Editing a minibinder against bacterial ribonuclease H

The starting design is a 75-residue helical minibinder that rests its first and third helices against bacterial ribonuclease H, largely on the target's loops. None of these binders has been made or tested; all structures and binding effects are computed predictions.

Target sequence: MMERIRVYVDGCSLGNPGPGGYAALIKVDGEEIVISGGAPFSTNNRMELLAVIKALSFFKEPKEIIIFSDSEYVIKGATEWLLTWKKRGFKTSSGEPVKNLDLWRELERWLSFHQVRFEKVPAHSGHPENERVDRLAKREAKKWQKNIS

Starting binder: QEKKLSREELREAAISFLEVFIQGKEAEEFKEMSDEELYELFKKYVKKYGKEKSKDKKMYRFFLQVLKQMAELAQ

The predicted pose of the binder on its target:
């Protein structure tokens, strides 16, 4: 029996758009792996998506993964909107490309590669893993904010 | 007081900015652009951003600095 991998993600920007940061905490086989990074200019939603993408891309073999996120945008996009977007060529009802198309296409490829389930974590729930990734993501964003001042 | 950024830092700043505003491009497409191609596209969108009333003035000044330094790379 393969143990399911647990991933906790968060992303943020200081201003929206503004300096951004993302983080993922991966728990596998009793070990913890931390992935984090930043961007000089991004949005909250882009950083939330990127956190998931970076975590999934860490694994070179298909895995069973649970992603814990407090982002309604990521969860609804991945579990509800993505199917419709794929059928419509990633366009809105008005014919415009969906926002963050570049990241949604990449995420879709990783969702096809792995077996992924999403779990919503309530914001400000006091959950230790969510607090850790929140702090890491903010730390990365602040590194870029400091460079801009 | 102007901070000098490396070529890689200049490209990263420009690409991150463009990714916010341009839909329909893959991440690799920006990375594969020449310095001149990236500069011209970045210049276009920085000018658009400068006209927005809601712009972050510190970020705008930062991107003007990036644009200036990228002009030197594009020669």
């Amino acid at each position: 029996m393969m143990e399911r991998i647990r991933v906790y993600v968060d992303g943020c920007s200081l201003g929206n758009p503004g300096p951004g940061g993302y983080a993922a905490l991966i728990k596998v086989d009793g070990e913890e792996i931390v992935i984090s990074g930043g961007a000089p200019f991004s949005t909250n939603n882009r950083m939330e998506l990127l956190a998931v993408i970076k975590a999934l891309s860490f694994f070179k073999e298909p895995k069973e993964i649970i992603i814990f996120s407090d982002s309604e945008y990521v969860i609804k996009g991945a579990t509800e909107w993505l199917l419709t977007w794929k059928k419509r060529g990633f366009k809105t009802s008005s014919g415009e490309p969906v926002k963050n198309l570049d990241l949604w296409r990449e995420l879709e490829r990783w969702l096809s590669f792995h077996q992924v389930r999403f779990e919503k974590v309530p914001a400000h729930s006091g959950h230790p893993e969510n607090e850790r990734v929140d702090r890491l993501a903010k730390r990365e964003a602040k590194k870029w904010q400091k460079n801009i001042s | 007081q102007e901070k000098k950024l490396s070529r890689e830092e200049l490209r990263e700043a420009a690409i991150s900015f463009l990714e916010v505003f341009i839909q329909g491009k893959e991440a690799e497409e920006f990375k594969e652009m020449s310095d001149e191609e990236l500069y011209e596209l970045f210049k276009k969108y920085v000018k658009k951003y400068g006209k927005e009333k809601s712009k972050d003035k510190k970020m705008y000044r930062f991107f003007l600095q990036v644009l200036k330094q990228m002009a030197e790379l594009a020669q």

Target Phe41 is the hub, surrounded by Ser16, Phe17, Val20 and Phe21 from binder helix 1 and Met59 and Phe63 from helix 3. Nearby, binder Glu12 and Ala13 lie against target Pro40. On a more polar flank, binder Glu19, Gln23 and Glu26 meet target Arg46 and the stretch from Pro97 to Arg109. Each candidate is built from and compared with the parent, the best design so far.

What happens with asparagine in place of Glu26, in a binder loop?

Result: Predicted binding is essentially unchanged. Salt bridges to target Arg105 and Arg109 give way to a glancing contact with target Asp102, which suggests that those charge pairs contribute little.

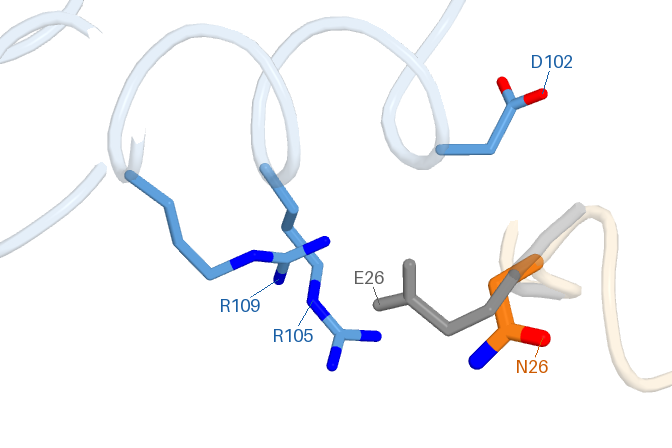
Asparagine (orange) in place of Glu26 (gray), with target Asp102, Arg105 and Arg109 (blue). Dashes in these pictures mark polar contacts in a single prediction; the text counts only contacts that most of the models share.

How does the binder fare with tyrosine in place of Glu19 in helix 1 and isoleucine in place of Tyr49 in helix 2?

Result: It is predicted to bind worse. Tyr19 lies against target Arg46 and Asp102 but cannot form the old salt bridge to Arg46, while Ile49 loses a faint contact with target Phe41. Either edit could be responsible.

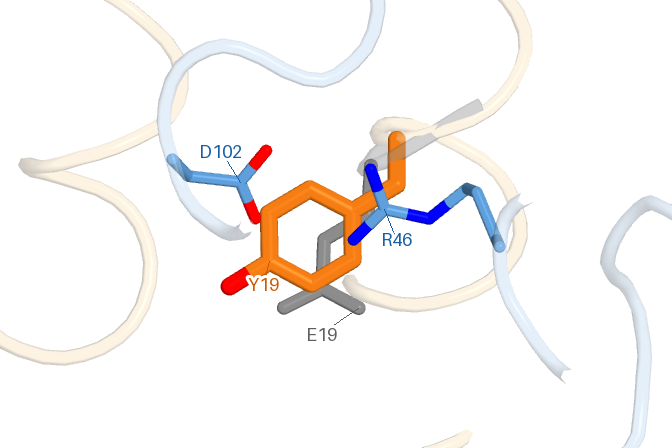
Tyrosine in place of Glu19, with target Arg46 and Asp102.

What about glutamate in place of Gln23, in a binder loop?

Result: Predicted affinity is about the same. Like glutamine, glutamate rests on target Pro97 and Lys99 and hydrogen-bonds to the backbone of target Asn100, so the added charge seems to matter little.

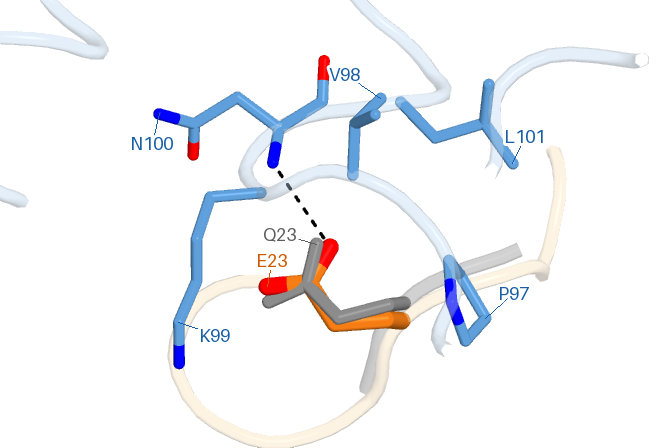
Glutamate in place of Gln23, with target Pro97, Lys99 and Asn100.

What does methionine in place of Ser16 do in helix 1?

Result: The candidate is far less likely to bind, by the model, and cannot be placed reliably on the target. Serine sits against target Pro40 and Phe41 and hydrogen-bonds to the latter's backbone. Methionine lacks the hydroxyl and probably needs too much room.

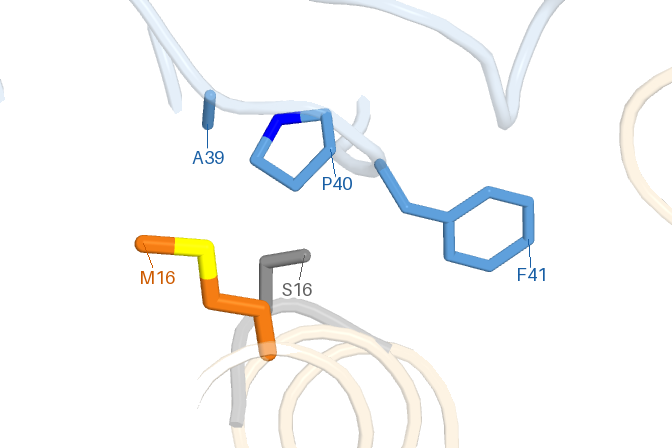
Methionine in place of Ser16, with target Ala39, Pro40 and Phe41.

What follows from leucine in place of Phe17 together with asparagine in place of Tyr49?

Result: Predicted binding holds steady. Leu17 keeps the contact with target Phe41, while Asn49 gives up tyrosine's light touch on it. Neither aromatic side chain appears essential.

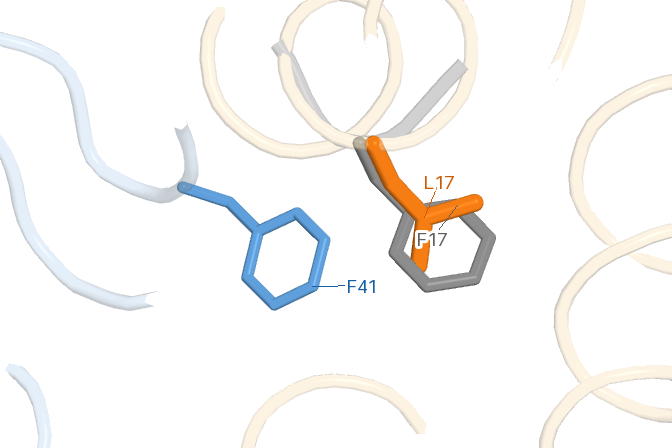
Leucine in place of Phe17, with target Phe41.

How does glutamine in place of Glu19 compare?

Result: The candidate is predicted to bind about as well as the parent. The neutral amide loses the salt bridge to target Arg46 but also removes a negative charge near target Asp102, and these effects may cancel.

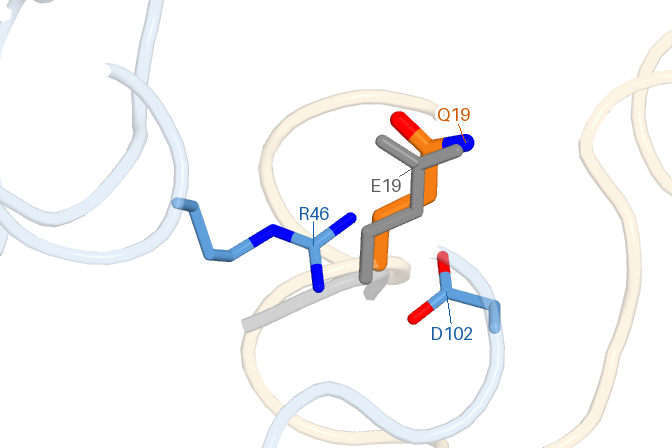
Glutamine in place of Glu19, with target Arg46 and Asp102.

What is the effect of alanine in place of Val20, in helix 1?

Result: Predicted affinity is lower. Valine reaches target Pro17, Phe41 and Ser42, whereas alanine reaches only Phe41, and binder Phe21 also loses contact with that ring. The smaller side chain probably leaves this patch underfilled.

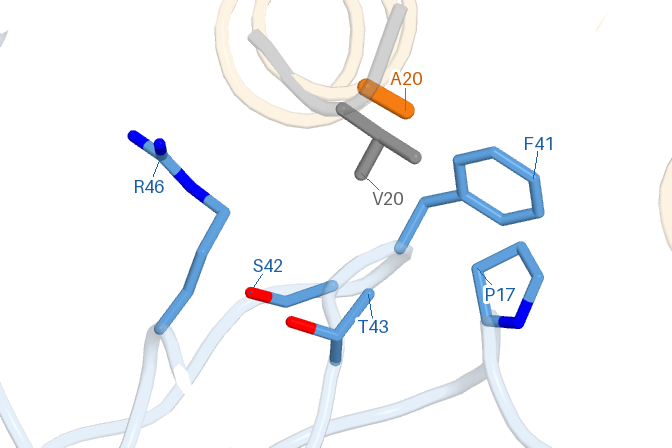
Alanine in place of Val20, with target Pro17, Phe41 and Ser42.

What if the loop carries glutamine in place of Glu26?

Result: Predicted binding stays much the same. Gln26 makes no lasting contact with the target, another sign that the salt bridges to target Arg105 and Arg109 are dispensable.

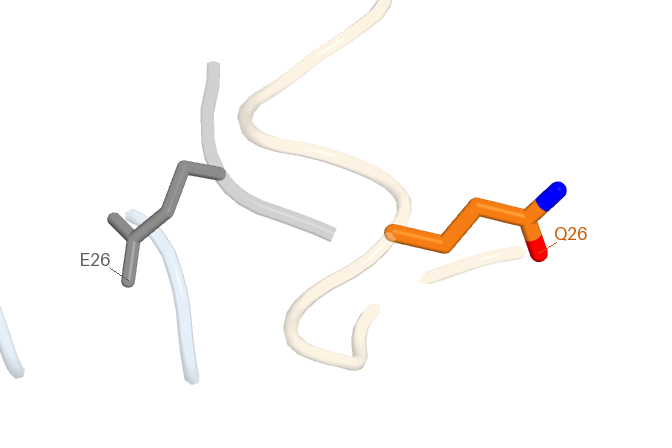
Glutamine in place of Glu26, with the parent overlaid on the candidate's pose.

What comes of arginine in place of Lys3, near the binder's N terminus, and tyrosine in place of Phe63, in helix 3?

Result: The pair is predicted to destabilize the complex. Arg3 only grazes target Asn147, where lysine makes a hydrogen bond. Tyr63 still meets target Phe41 but carries a polar hydroxyl. This candidate cannot separate the two effects.

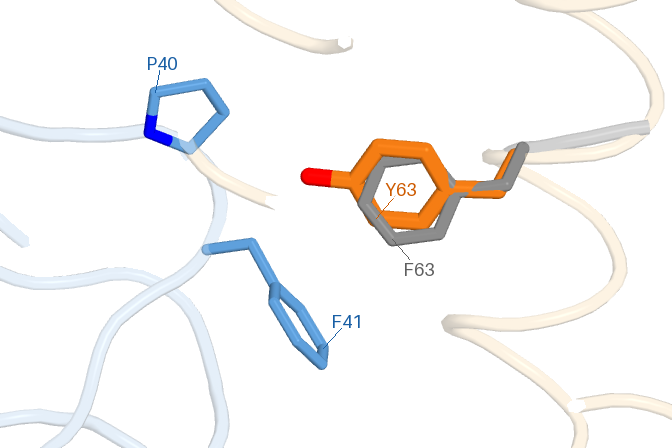
Tyrosine in place of Phe63, with target Pro40 and Phe41.

What happens with valine in place of Ala13, in helix 1?

Result: Predicted binding is greatly improved, and this candidate becomes the parent. Alanine touches target Pro40, while valine spans both Pro40 and Trp144; its extra methyl groups plausibly fill nonpolar space between those rings. Binder Lys3 also settles against target Asn147.

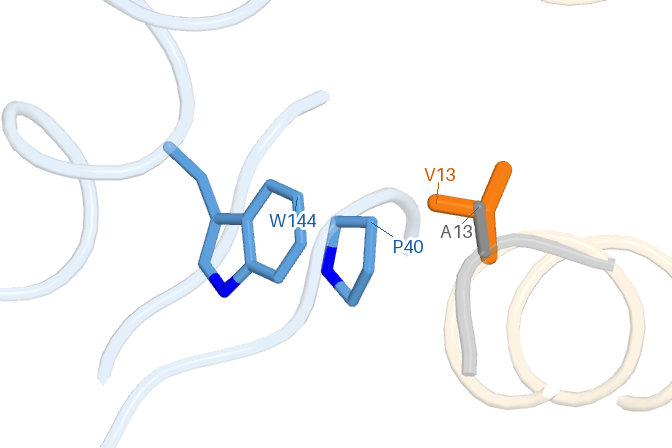
Valine in place of Ala13, with target Pro40 and Trp144.

With Val13 carried forward, what does leucine in place of Lys3 do?

Result: Predicted affinity hardly moves. Leucine loses the hydrogen bond and most of the contact with target Asn147, so that interaction seems to bear little weight.

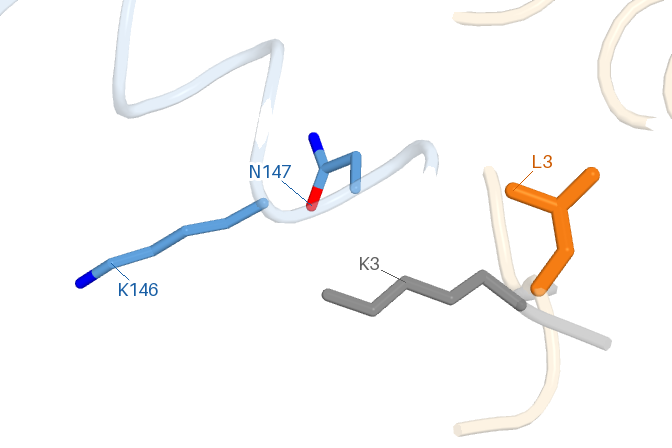
Leucine in place of Lys3, with target Lys146 and Asn147.

What about valine in place of Lys3 combined with leucine in place of Ser16?

Result: The candidate is predicted to bind far worse, and it sits differently. Val3 now lies against target Trp144, Asn147 and Ile148. Leu16 meets target Phe41 and Arg46, without serine's hydrogen bond to the backbone. The methionine result makes position 16 the likelier cause, though neither edit is isolated here.

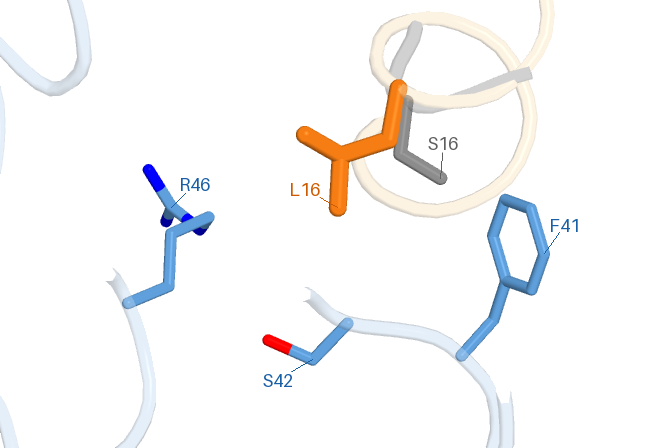
Leucine in place of Ser16, with the parent overlaid on the candidate's pose beside target Phe41, Ser42 and Arg46.

How does methionine in place of Val13 fare?

Result: Predicted binding is reduced. Methionine still reaches target Pro40 and Trp144, but binder Glu12 comes away from Pro40, and binder Lys3 from target Asn147. The longer side chain may push this end of the binder outward.

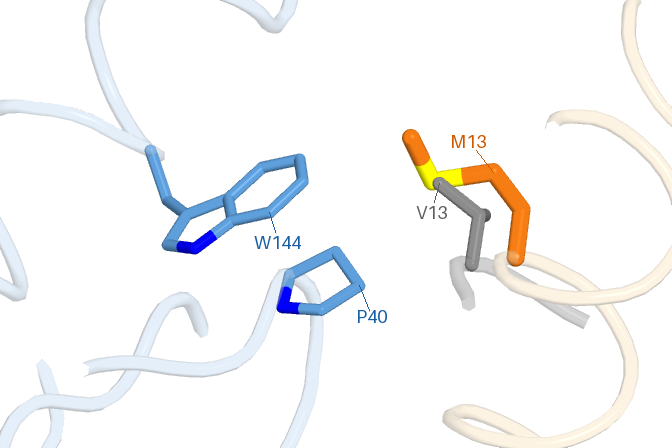
Methionine in place of Val13, with target Pro40 and Trp144.

What follows from valine in place of Phe17, in helix 1, and glutamate in place of Ala27, in the following loop?

Result: Predicted affinity is higher, and both edits pass into the new parent. Val17 stays on target Phe41, while Glu27 loses alanine's faint contact with target Asp102. Binder Gln23 now rests against target Asn100 and forms backbone-to-backbone hydrogen bonds with target Leu101 and Asp102. These may outweigh the loss of binder Glu19's salt bridge and Phe21's contact with the target, but neither edit can be credited alone.

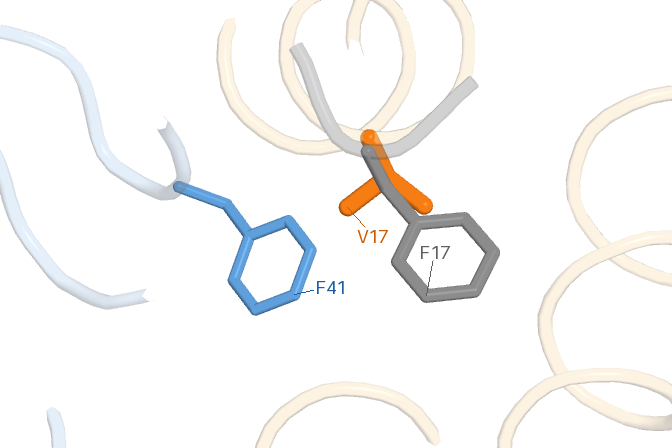
Valine in place of Phe17, with target Phe41.

On this parent, what does aspartate in place of Glu19 do?

Result: The candidate is less likely to bind, by the model. Glutamate only brushes target Arg46 and Asp102, whereas aspartate puts its negative charge close to Asp102. Repulsion may explain why binder Gln23 loses its backbone bond to target Leu101.

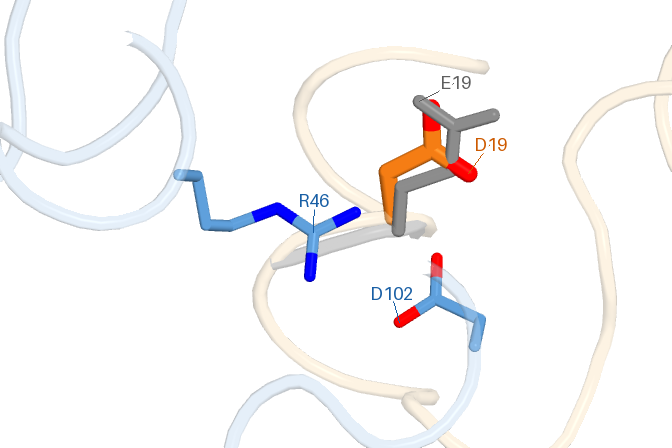
Aspartate in place of Glu19, with target Arg46 and Asp102.

And leucine in place of Glu19?

Result: Predicted binding is about level with the parent's. Leucine likewise only skims target Arg46 and Asp102. Binder Gln23 loses its backbone-to-backbone bonds, perhaps offset by binder Phe21 returning to target Phe41.

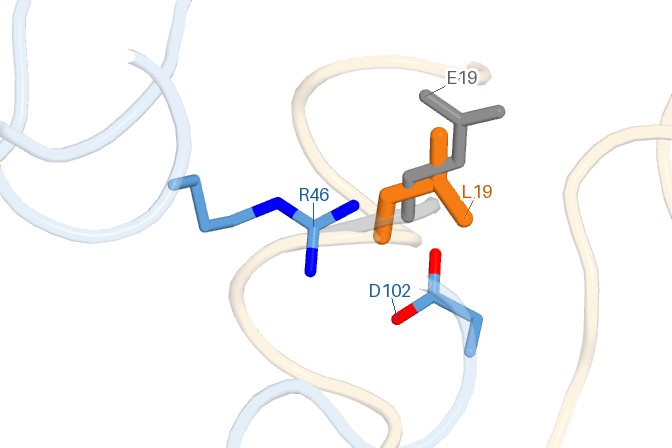
Leucine in place of Glu19, with target Arg46 and Asp102.

What is the effect of isoleucine in place of Lys55, in the loop before helix 3?

Result: The edit is predicted to destabilize the complex. Neither residue keeps contact with the target. Binder Gln23 loses its backbone-to-backbone bonds, but the previous candidate tolerates that, so the contacts leave this outcome unexplained.

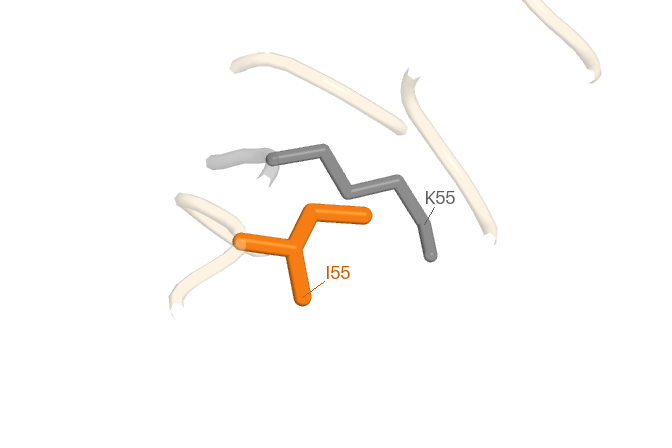
Isoleucine in place of Lys55, with no target residue near enough to show.

What does tyrosine in place of Phe63 do by itself?

Result: Predicted affinity is much lower. The ring still lies on target Phe41, but binder Ser16 loses its hydrogen bond to that residue's backbone, and binder Gln23 its bond to target Leu101. The added hydroxyl probably disturbs the close fit around the hub.

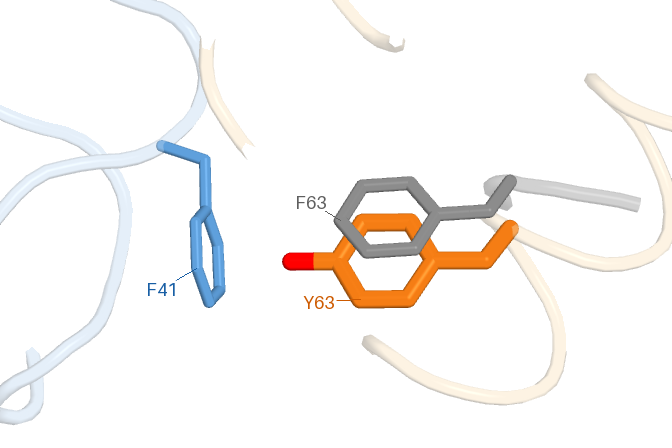
Tyrosine in place of Phe63, with target Phe41.

How does leucine in place of Glu19 fare alongside serine in place of Glu26?

Result: Predicted binding is effectively unchanged. Leu19 stays at the fringe of target Arg46 and Asp102, and Ser26 just reaches the latter. Binder Gln23 trades its backbone-to-backbone bonds for contact with target Pro97 and Lys99, suggesting that this loop has more than one workable arrangement.

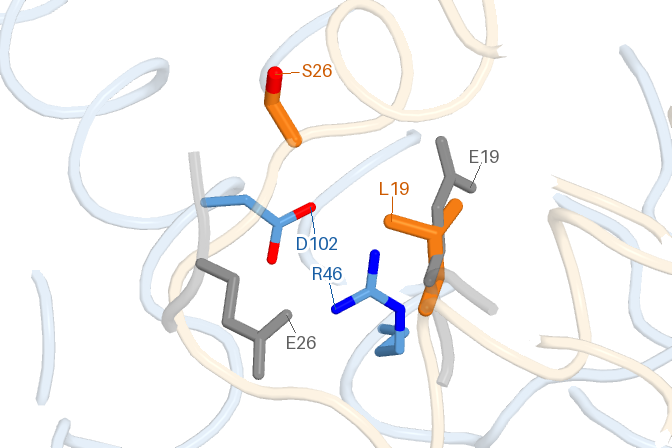
Leucine in place of Glu19 and serine in place of Glu26, with target Arg46 and Asp102.

The best design overall has valine in place of Ala13, valine in place of Phe17 and glutamate in place of Ala27. It is predicted to bind far better than the start, with a confidently modelled interface.

Final binder: QEKKLSREELREVAISVLEVFIQGKEEEEFKEMSDEELYELFKKYVKKYGKEKSKDKKMYRFFLQVLKQMAELAQ

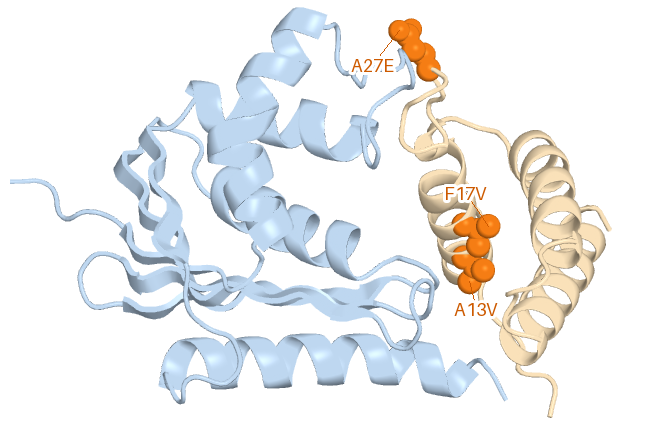
The final complex, with the target pale blue, the binder pale orange and the edited side chains as orange spheres.

The predictions favor a close, mostly nonpolar fit around target Pro40, Phe41 and Trp144. On the binder, position 13 does best with compact, branched valine, ahead of alanine or methionine. Position 16 favors small serine, bonded to the backbone of target Phe41, and position 20 favors valine over alanine. Position 17 accepts smaller nonpolar side chains, with valine favored in combination with Glu27. Phenylalanine is preferred at position 63, beside Met59 and Phe62, which cover target Ile148 but are never varied.

On the polar flank, binder Gln23 lies along target Asn100 to Asp102, while the charges at binder positions 19 and 26, like that at position 3, appear optional. The predictions argue against bulk at position 16, a hydroxyl on the ring at 63, aspartate at 19 and, for unclear reasons, isoleucine at 55.